User: The target is a DUF1330 domain-containing protein.

Target sequence: MPLTLCVLLWAVDGQVRSLARYEDEVLALVPRHGGRVLSRVRSMPGEDAARPTEVQVIEMPDDAALAAYMGDPDRVALADLRDRSVARTEIVRVEQVVG

Starting antibody Fv, with heavy and light chains each numbered sequentially: VH: QVQLVQSGAEVKKPGSSVKVSCKASGGTFSHYAVGWVRQAPGQGLEWVGSVYPTFGYKNYARKFQGRVTITADKSSNIAYMELTSLRFEDTAVYYCARDPDDEDYYYFNIDYILFAVWGQGTTVTVSS VL: QSALTQPPSASGSPGQSVTISCTGTYNPFRIRDLVSWYQQHAGKVPKLMIFEVNKRSSGVPDRFSGSKSGNTASLTVSGLQAEDEADYYCSSSLSSEELLVFGGGTKLTVL

Predicted starting complex, target first:
């Protein structure tokens, strides 16, 4: 069964550009595993650091594809950039609301 | 309530391997981080590694990379830690542990681990 | 030689307050470096007391409180009781290869 993920990301202080670069690189790997990026948005500038820097909606064909993506050697090779750029990631398994 | 029950004490020679098991009863490993923490005699706590069994996401502490394999079997609710090329300094109590109980199985964070449920510990002694 | 530095010991008399510090020394705390505190009585398994800097685990008395400022997290035990005598470990996440790092531990003695 396909799965839809809502991904919330917070940048390390001062590293919004680095977070964007990291996400450009790793999201490019999503189609390799049969997924697609349905939406990618960035918070408008604000004073509340509790707000995520980016929110993404990603579709994957199944749990195995998600695991393969998370373990992709090209993704894992970006761990140092991730560690400098991303302070917090929250992932919510969601469904589309049909309307 | 979930309880974690670990396999019994092991005495091993340097250079050999050990595989410790951890079985969940009254609960499951699915949707939770499962991991291993060790404590050498008179020393502090040291994280070894962890896995999210549902999608196989694994992280190993840098010092154990290449020597440790952590697995979890969702169907049997048994997790394993295998440590190879054993050294005298690997002598420790090895605890398995799991994330807190949480009704929200659809929400998870991959950037930190909380261990609220602990096994009783397995003593591994490396001696010649 | 933990990246999280704790004093090796702390003490107080019953009824007093004691604060145990935890300072990042290698990789400064990030927003994702949420701090947790574990209690371990001699011969027992660790128990999660505080998570996400200041949230108490279920069943933990409100005399245990946590805070964080810059690179230093603090556990405060107010109204100190004899059963609080234990080892206390802070923990956090520093990187993908250090998703869980423990401080060196603080032995709390109740005088």
């Amino acid at each position: 069964m396909p799965l839809t993920l809502c991904v919330l990301l917070w940048a390390v202080d001062g590293q919004v550009r680095s977070l964007a670069r990291y996400e450009d690189e790793v999201l490019a790997l999503v189609p390799r595993h049969g997924g697609r990026v349905l939406s990618r948005v960035r918070s408008m500038p604000g004073e509340d650091a509790a707000r995520p820097t980016e929110v993404q909606v990603i579709e994957m064909p199944d749990d195995a594809a998600l695991a393969a993506y998370m373990g992709d050697p090209d993704r894992v090779a970006l761990a140092d950039l991730r560690d400098r750029s991303v302070a917090r990631t929250e992932i919510v398994r969601v469904e589309q609301v049909v309307g | 309530q979930v309880q974690l029950v670990q396999s019994g004490a092991e005495v091993k020679k340097p250079g050999s391997s050990v595989k410790v098991s951890c079985k969940a009863s009254g609960g499951t490993f699915s949707h939770y981080a499962v991991g291993w923490v060790r404590q050498a005699p008179g020393q502090g706590l040291e994280w070894v590694g962890s896995v999210y069994p549902t999608f196989g996401y694994k992280n190993y502490a840098r010092k154990f990379q290449g020597r440790v394999t952590i697995t979890a079997d969702k169907s049997s609710n048994i997790a394993y830690m295998e440590l190879t090329s054993l050294r005298f300094e690997d002598t420790a109590v090895y605890y398995c542990a799991r994330d807190p109980d949480d009704e929200d199985y659809y929400y998870f964070n991959i950037d930190y681990i909380l261990f609220a449920v602990w096994g009783q510990g397995t003593t591994v002694t490396v001696s010649s | 030689q933990s990246a999280l530095t704790q004093p090796p010991s702390a003490s107080g008399s019953p009824g007093q307050s004691v604060t145990i510090s935890c300072t990042g020394t290698y990789n400064p705390f990030r927003i994702r470096d949420l701090v947790s505190w574990y209690q371990q009585h001699a011969g027992k398994v660790p128990k999660l007391m505080i998570f996400e800097v200041n949230k108490r685990s279920s069943g933990v008395p409100d005399r245990f409180s946590g805070s964080k400022s810059g690179n230093t997290a603090s556990l405060t035990v107010s109204g100190l009781q004899a059963e609080d005598e234990a080892d206390y470990y802070c923990s956090s996440s520093l990187s993908s290869e250090e998703l869980l790092v423990f401080g060196g531990g603080t032995k709390l003695t109740v005088l």

The structures and binding outcomes discussed here all come from computation rather than measurement.

Characterise the predicted binding outcome of heavy I110V + light I31L + light S96D.

Expert: Predicted binding is greatly impaired, with no reliable pose. In the starting design, heavy I110 rests against target T89 and I91, the backbone of light S96 hydrogen-bonds to target D83, and light I31 makes no lasting contact. Valine offers less packing surface and aspartate may repel D83, but their effects cannot be separated.

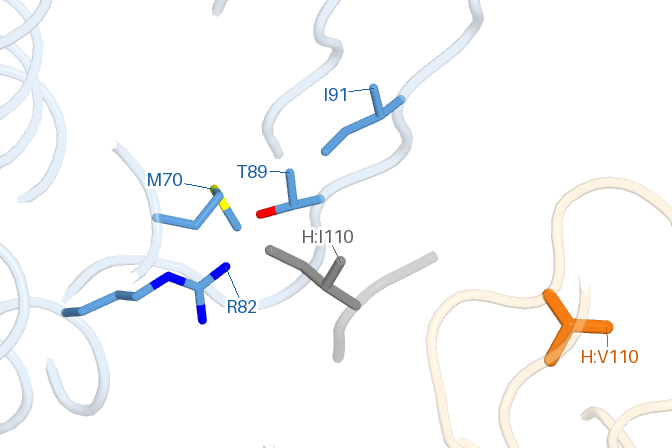
Heavy I110V laid onto the earlier pose near target T89 and I91, with the old side chain gray, the new one orange and target residues blue. In every panel, a dashed line is a polar contact in that particular model; the text goes by what most predictions agree on, which may be fewer bonds.

User: Is the interaction likely to be reinforced by heavy I110V + heavy D111N?

Expert: No, it is likely to be badly undermined, and the model cannot place the antibody with confidence. Heavy D111 forms a salt bridge with target R82, lies against R88 and T89, and hydrogen-bonds to T89. Asparagine has a similar shape but lacks the charge for that bridge, while valine again trims the neighbouring side chain.

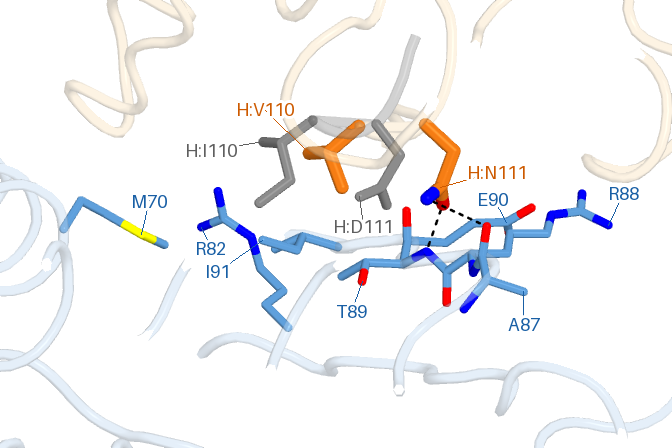
Heavy D111N and I110V near target R82, R88, T89 and I91.

User: Comment on whether heavy D111Y + light S96N favours or disfavours binding.

Expert: It strongly disfavours predicted binding, leaving no dependable pose. Heavy I110 is intact this time, but the residues bonding to target R82 and D83 both change. Tyrosine, like asparagine, cannot form the salt bridge to R82, which may be part of the cause.

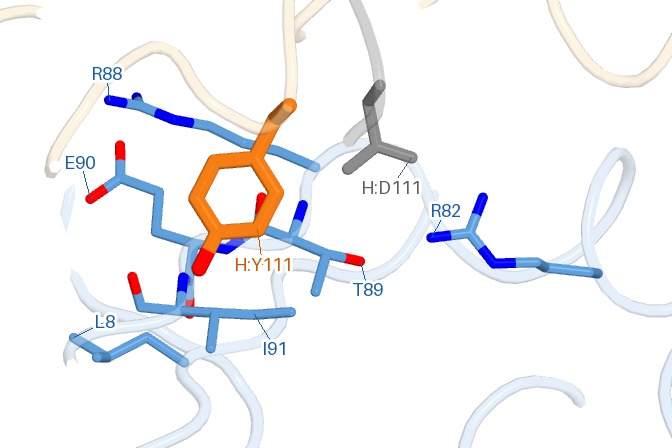
Heavy D111Y laid onto the earlier pose near target R82, R88 and T89.

User: Is the heavy F108Y + light F29G + light E97S variant worse at binding than the best design so far?

Expert: No, it is predicted to be better, and all three mutations carry forward. Heavy Y108 keeps the backbone hydrogen bond to target I91 but gives up packing against it, a contact that heavy F55 picks up. Heavy D111 loses its packing on target T89. Neither light position contacts the target steadily before or after, so the contacts do not readily explain the gain.

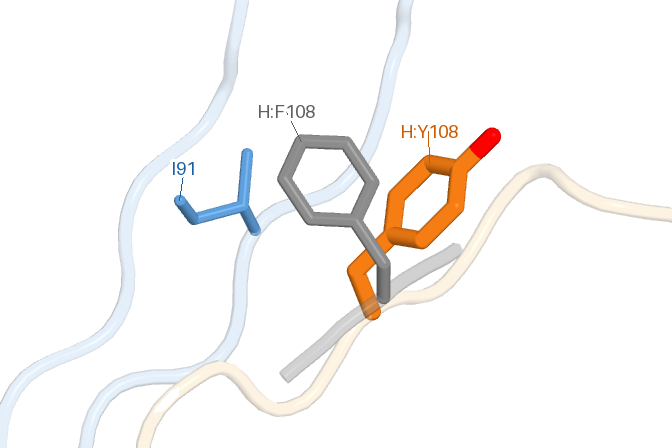
Heavy F108Y beside target I91.

User: What binding outcome is predicted for heavy T54I + heavy D99S + light S95T?

Expert: Improved binding is predicted, and these mutations are kept too. Light S95 only grazes target D83, whereas threonine, with its extra methyl group, packs against it. Heavy 54 shifts from brushing target D63 and L66 to brushing R93, and heavy 99 has no steady contact either way. Heavy Y106 and N109 also gain packing on target R93 and E90, respectively. The fit may be snugger overall, though no single mutation can take the credit.

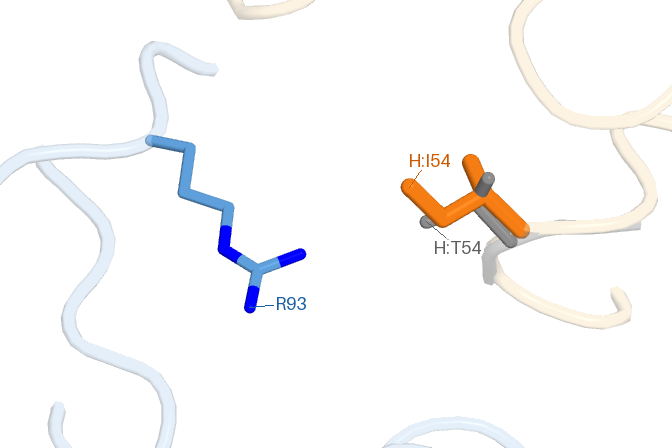
Heavy T54I near target R93.

User: Is heavy F55R + heavy Y106L + light S96K likely to strengthen the interaction?

Expert: No, it is likely to weaken it severely, and no convincing pose emerges. Heavy F55 sits on target L66 and I91, a hydrophobic patch that should suit arginine poorly. Heavy Y106 lies along target R93 and pairs with its backbone, while light S96 now hydrogen-bonds to target D83 through both backbone and side chain. Disturbing any of these could contribute.

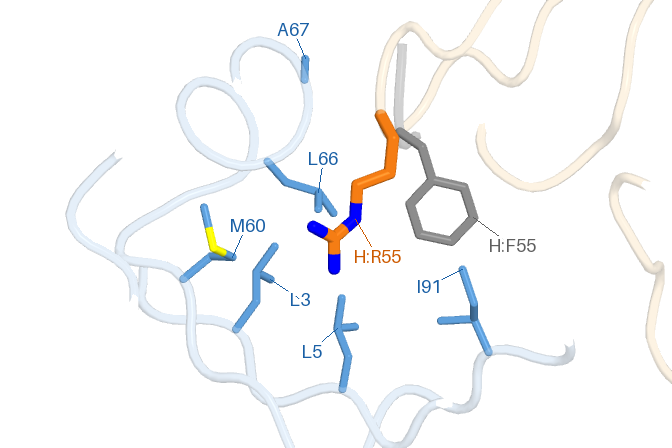
Heavy F55R laid onto the earlier pose near target L66, A67 and I91.

User: Does heavy F55L + heavy Y106H + light S96R favour or disfavour binding?

Expert: It disfavours binding in the prediction, although a pose survives. Heavy H106 retains both the backbone bond and the packing with target R93, but heavy L55 merely skims the patch that phenylalanine covers. Light R96 loses the hydrogen bonds to target D83 and forms no salt bridge in return. A new bond from light R30 to the backbone of target V86 apparently does not compensate.

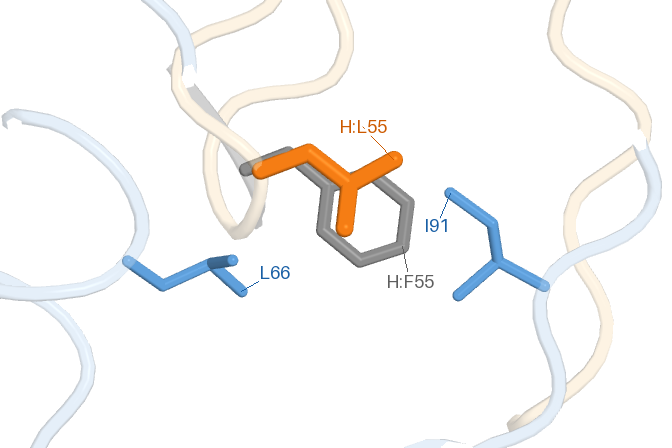
Heavy F55L beside target L66 and I91.

User: Would heavy N109D + light T95P bind worse than the best design so far?

Expert: No, they are predicted to be comparable, and the mutations are not adopted. Heavy N109 packs against target E90, whereas aspartate forms a salt bridge with target R88 but sits close to the negative charge of E90. Light P95 loses contact with target D83. A light S96 hydrogen bond to D83 also goes, as does a salt bridge from heavy K74 to target D63. Gains and losses may roughly cancel.

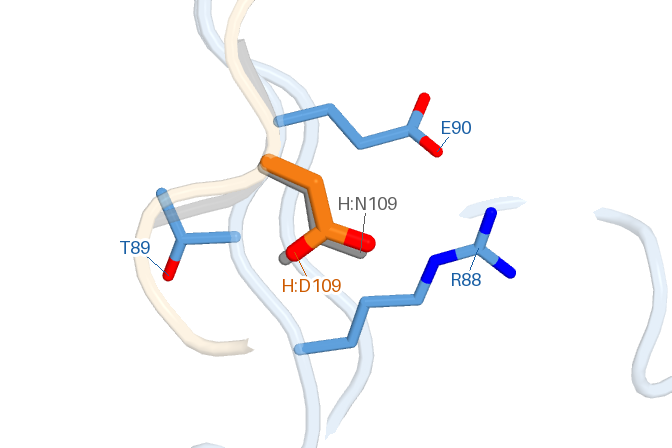
Heavy N109D near target R88, T89 and E90.

User: Characterise the expected outcome of heavy I54L + light R30N + light S96R.

Expert: Binding is expected to be heavily impaired. Heavy 54 stays in only marginal contact, and light 30 moves from grazing target D83 to packing on A87. Light R96 again forfeits serine's hydrogen bonds to D83, and here it approaches the like charge of target R75. Both variants carrying this arginine suggest that it is a poor substitute for a small hydroxyl side chain.

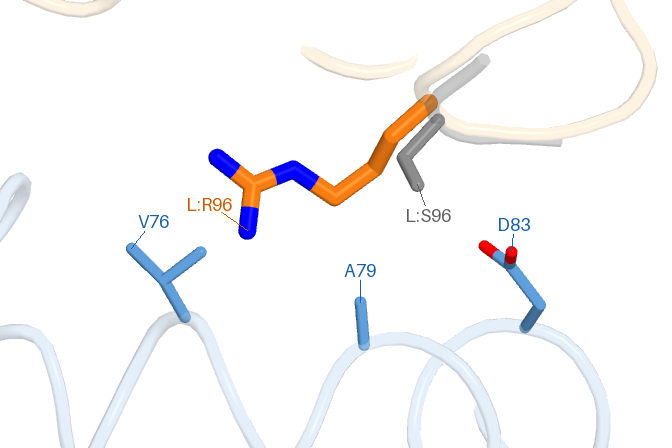
Light S96R near target V76, A79 and D83.

User: Is the interaction likely to be reinforced by heavy Y108I + heavy I110S?

Expert: No, it is likely to be greatly undermined, with no trustworthy pose. Heavy Y108 and I110 pair with the backbone of target I91 and T89, respectively, fastening CDR-H3 along a target strand. The new residues could in principle make those bonds, but serine removes most of the hydrophobic surface that I110 presses against T89 and I91, a plausible contributor.

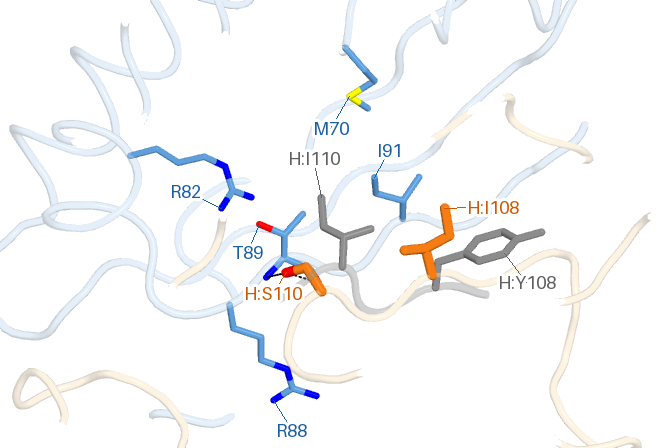
Heavy I110S and Y108I near target T89 and I91.

User: Comment on how heavy G56D + heavy Y106L + light S96G affects binding.

Expert: It sharply disfavours modelled binding, and the antibody finds no settled position. Heavy G56 lies just within reach of target A67, where aspartate would add bulk and charge. Leucine removes the heavy Y106 ring from target R93, and glycine removes the light S96 hydroxyl that bonds to target D83. Their shares of the loss are unknown.

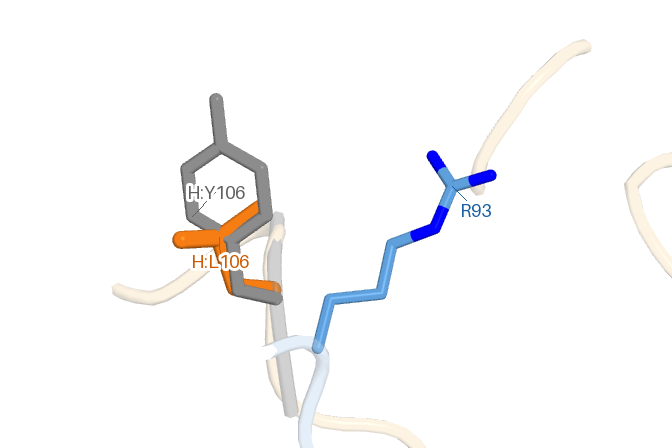
Heavy Y106L beside target R93.

User: Is heavy Y106P + heavy Y107A + heavy I110F a poorer binder than the best design so far?

Expert: Yes, it is predicted to be far worse and has no credible pose. Proline lacks the amide hydrogen and restricts the backbone, which could upset pairing with target R93. Alanine cannot reproduce the hydrogen bond and packing of heavy Y107 with target E90. Phenylalanine may fit poorly against target T89 and I91, where smaller replacements for heavy I110 also accompany a lost pose.

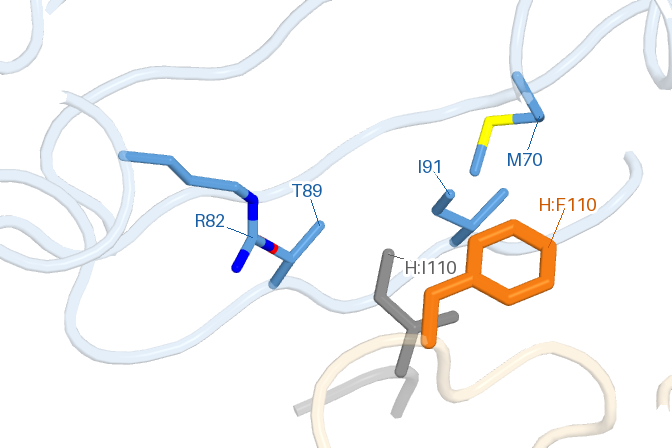
Heavy I110F near target M70, T89 and I91.

User: What is the predicted outcome of heavy Y107R + heavy N109S?

Expert: Predicted binding is essentially unchanged, so the best design so far stands. Heavy R107 replaces tyrosine's hydrogen bond and packing on target E90 with a salt bridge, and heavy S109 trades packing for a hydrogen bond to the same residue. Arginine also comes close to target R88, however, and that repulsion may offset the benefit.

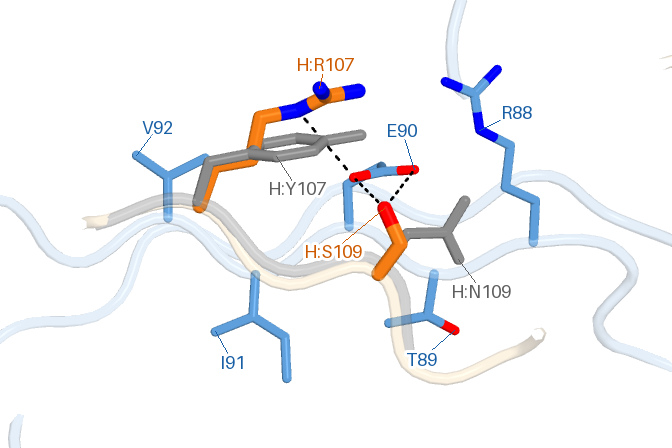
Heavy Y107R and N109S near target R88, E90 and V92.

User: Is light R30L + light I31V likely to reinforce the interaction?

Expert: No, it is likely to undermine it. Light R30 has only glancing contact with target D83, and leucine has no steady contact, nor does either residue at light 31. Heavy N109 also loses its packing on target E90. Such small changes explain little, though the loss of a positive charge near D83 or an altered CDR-L1 shape could matter.

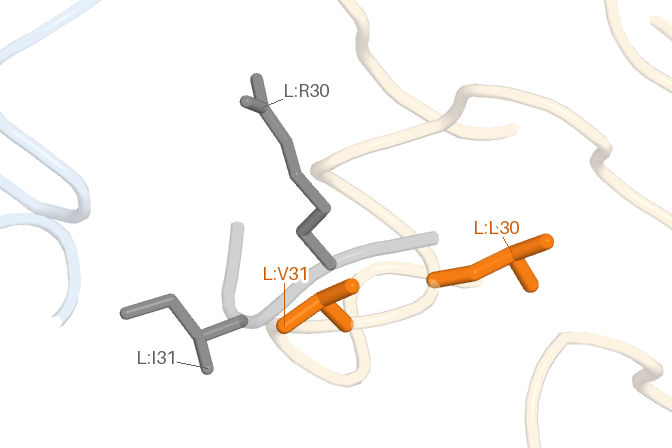
Light R30L and I31V, with the old binder laid onto the new pose and no target residue close enough to draw.

User: Does heavy Y57Q + heavy Y106D + heavy Y108V favour or disfavour binding?

Expert: It disfavours predicted binding. Heavy Y57 rests on target M70, which glutamine scarcely reaches. Heavy D106 loses both the backbone bond and the packing with target R93, despite their opposite charges. Heavy V108 preserves the backbone bond to target I91, so the rings lost at 57 and 106 seem the likelier causes.

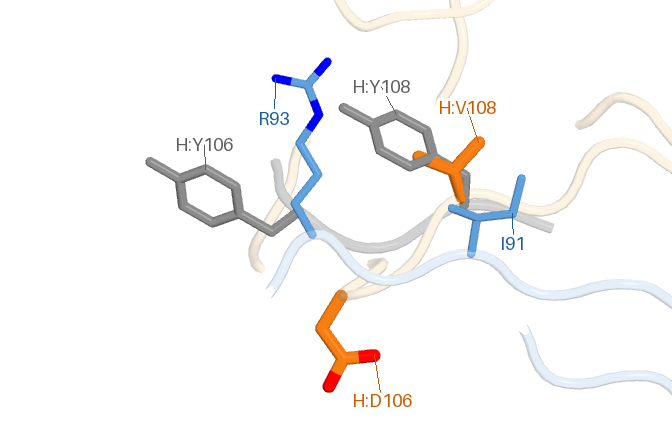
Heavy Y108V and Y106D near target I91 and R93.

User: Is the heavy Y57F + heavy Y107A + light R30T variant worse at binding than the best design so far?

Expert: Yes, it is predicted to be much worse. Heavy F57 still packs on target M70, but heavy A107 lets go of target E90 and only brushes I91 and V92. Light T30 settles against target A87, and light R32 gains a salt bridge with target D83. Meanwhile, heavy N109, heavy D111 and light T95 lose their packing on target E90, R88 and D83, respectively. Weaker engagement of E90 may contribute to this wider loosening.

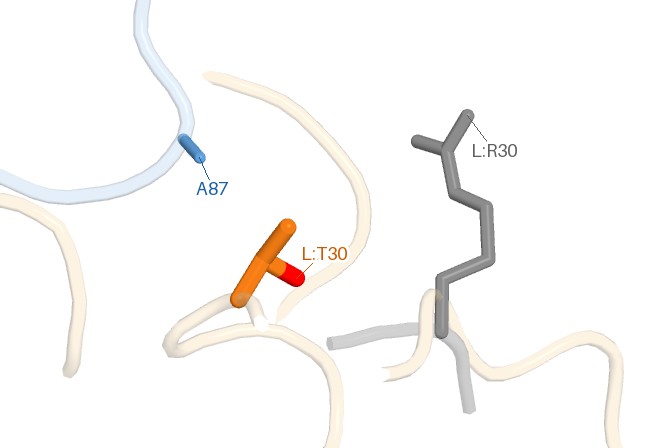
Light R30T beside target A87, with the old binder laid onto the new pose.

User: Characterise the predicted binding outcome of heavy Y105P + light S57P.

Expert: Predicted binding improves, and both mutations are kept. Neither position makes steady target contact before or after, and heavy D111 even loses one hydrogen bond to target T89, so the contacts do not account for the gain. Proline at heavy 105 might steady CDR-H3 just ahead of the residues that pair with the target, but that is conjecture, and light S57P could also contribute.

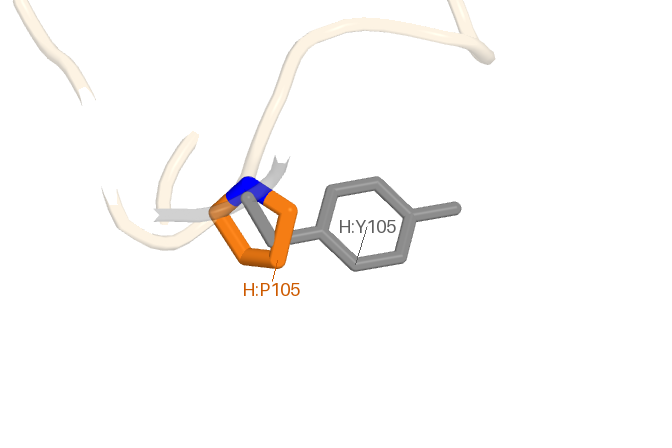
Heavy Y105P, with no target residue close enough to draw.

User: Which design comes out best overall, and what does this target want from a binder?

Expert: The best design combines heavy T54I + D99S + Y105P + F108Y with light F29G + S57P + S95T + E97S. It is predicted to bind far better than the start, with a moderately confident interface.

Final sequence: VH: QVQLVQSGAEVKKPGSSVKVSCKASGGTFSHYAVGWVRQAPGQGLEWVGSVYPIFGYKNYARKFQGRVTITADKSSNIAYMELTSLRFEDTAVYYCARSPDDEDPYYYNIDYILFAVWGQGTTVTVSS VL: QSALTQPPSASGSPGQSVTISCTGTYNPGRIRDLVSWYQQHAGKVPKLMIFEVNKRPSGVPDRFSGSKSGNTASLTVSGLQAEDEADYYCSSSLTSSELLVFGGGTKLTVL

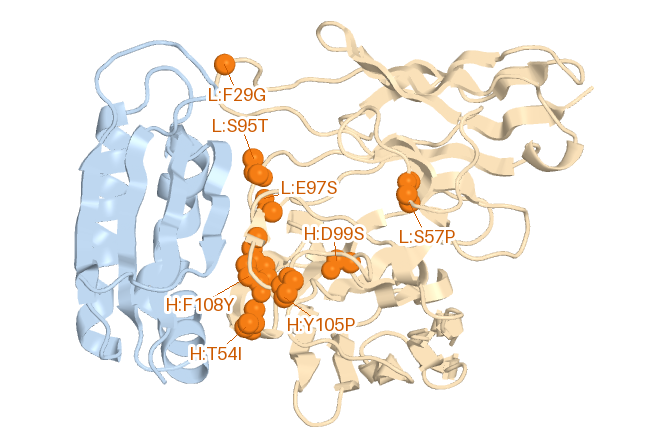
The final complex, with the target pale blue, the binder pale orange and side chains that differ from the start as orange spheres.

The predictions favour a CDR-H3 that runs along the target strand, with heavy 106, 108 and 110 bonding to the backbone of target R93, I91 and T89. They favour a ring at heavy 106, isoleucine at 110, and aspartate at 111 to pair with target R82. Heavy 107 seems to need a long side chain that can bond to target E90, such as tyrosine or arginine, while heavy 109 tolerates several small polar residues.

Around that core, the predictions favour aromatic rings at heavy 55, against target L66 and I91, and at heavy 57, against target M70. The small hydroxyl residues light T95 and S96 suit target D83. In the final model, light R30 also bonds to the backbone of target V86, and light I31 packs on target R88.

Changes to avoid include resizing heavy I110, removing the charge of heavy D111, shortening heavy Y107 to alanine and replacing light S96. Added charges deserve care because target R88 and E90 present opposite charges close together. Every variant combines mutations, so these preferences are inferred, but all the predicted gains come with the core bonding pattern largely preserved and mostly peripheral positions changed.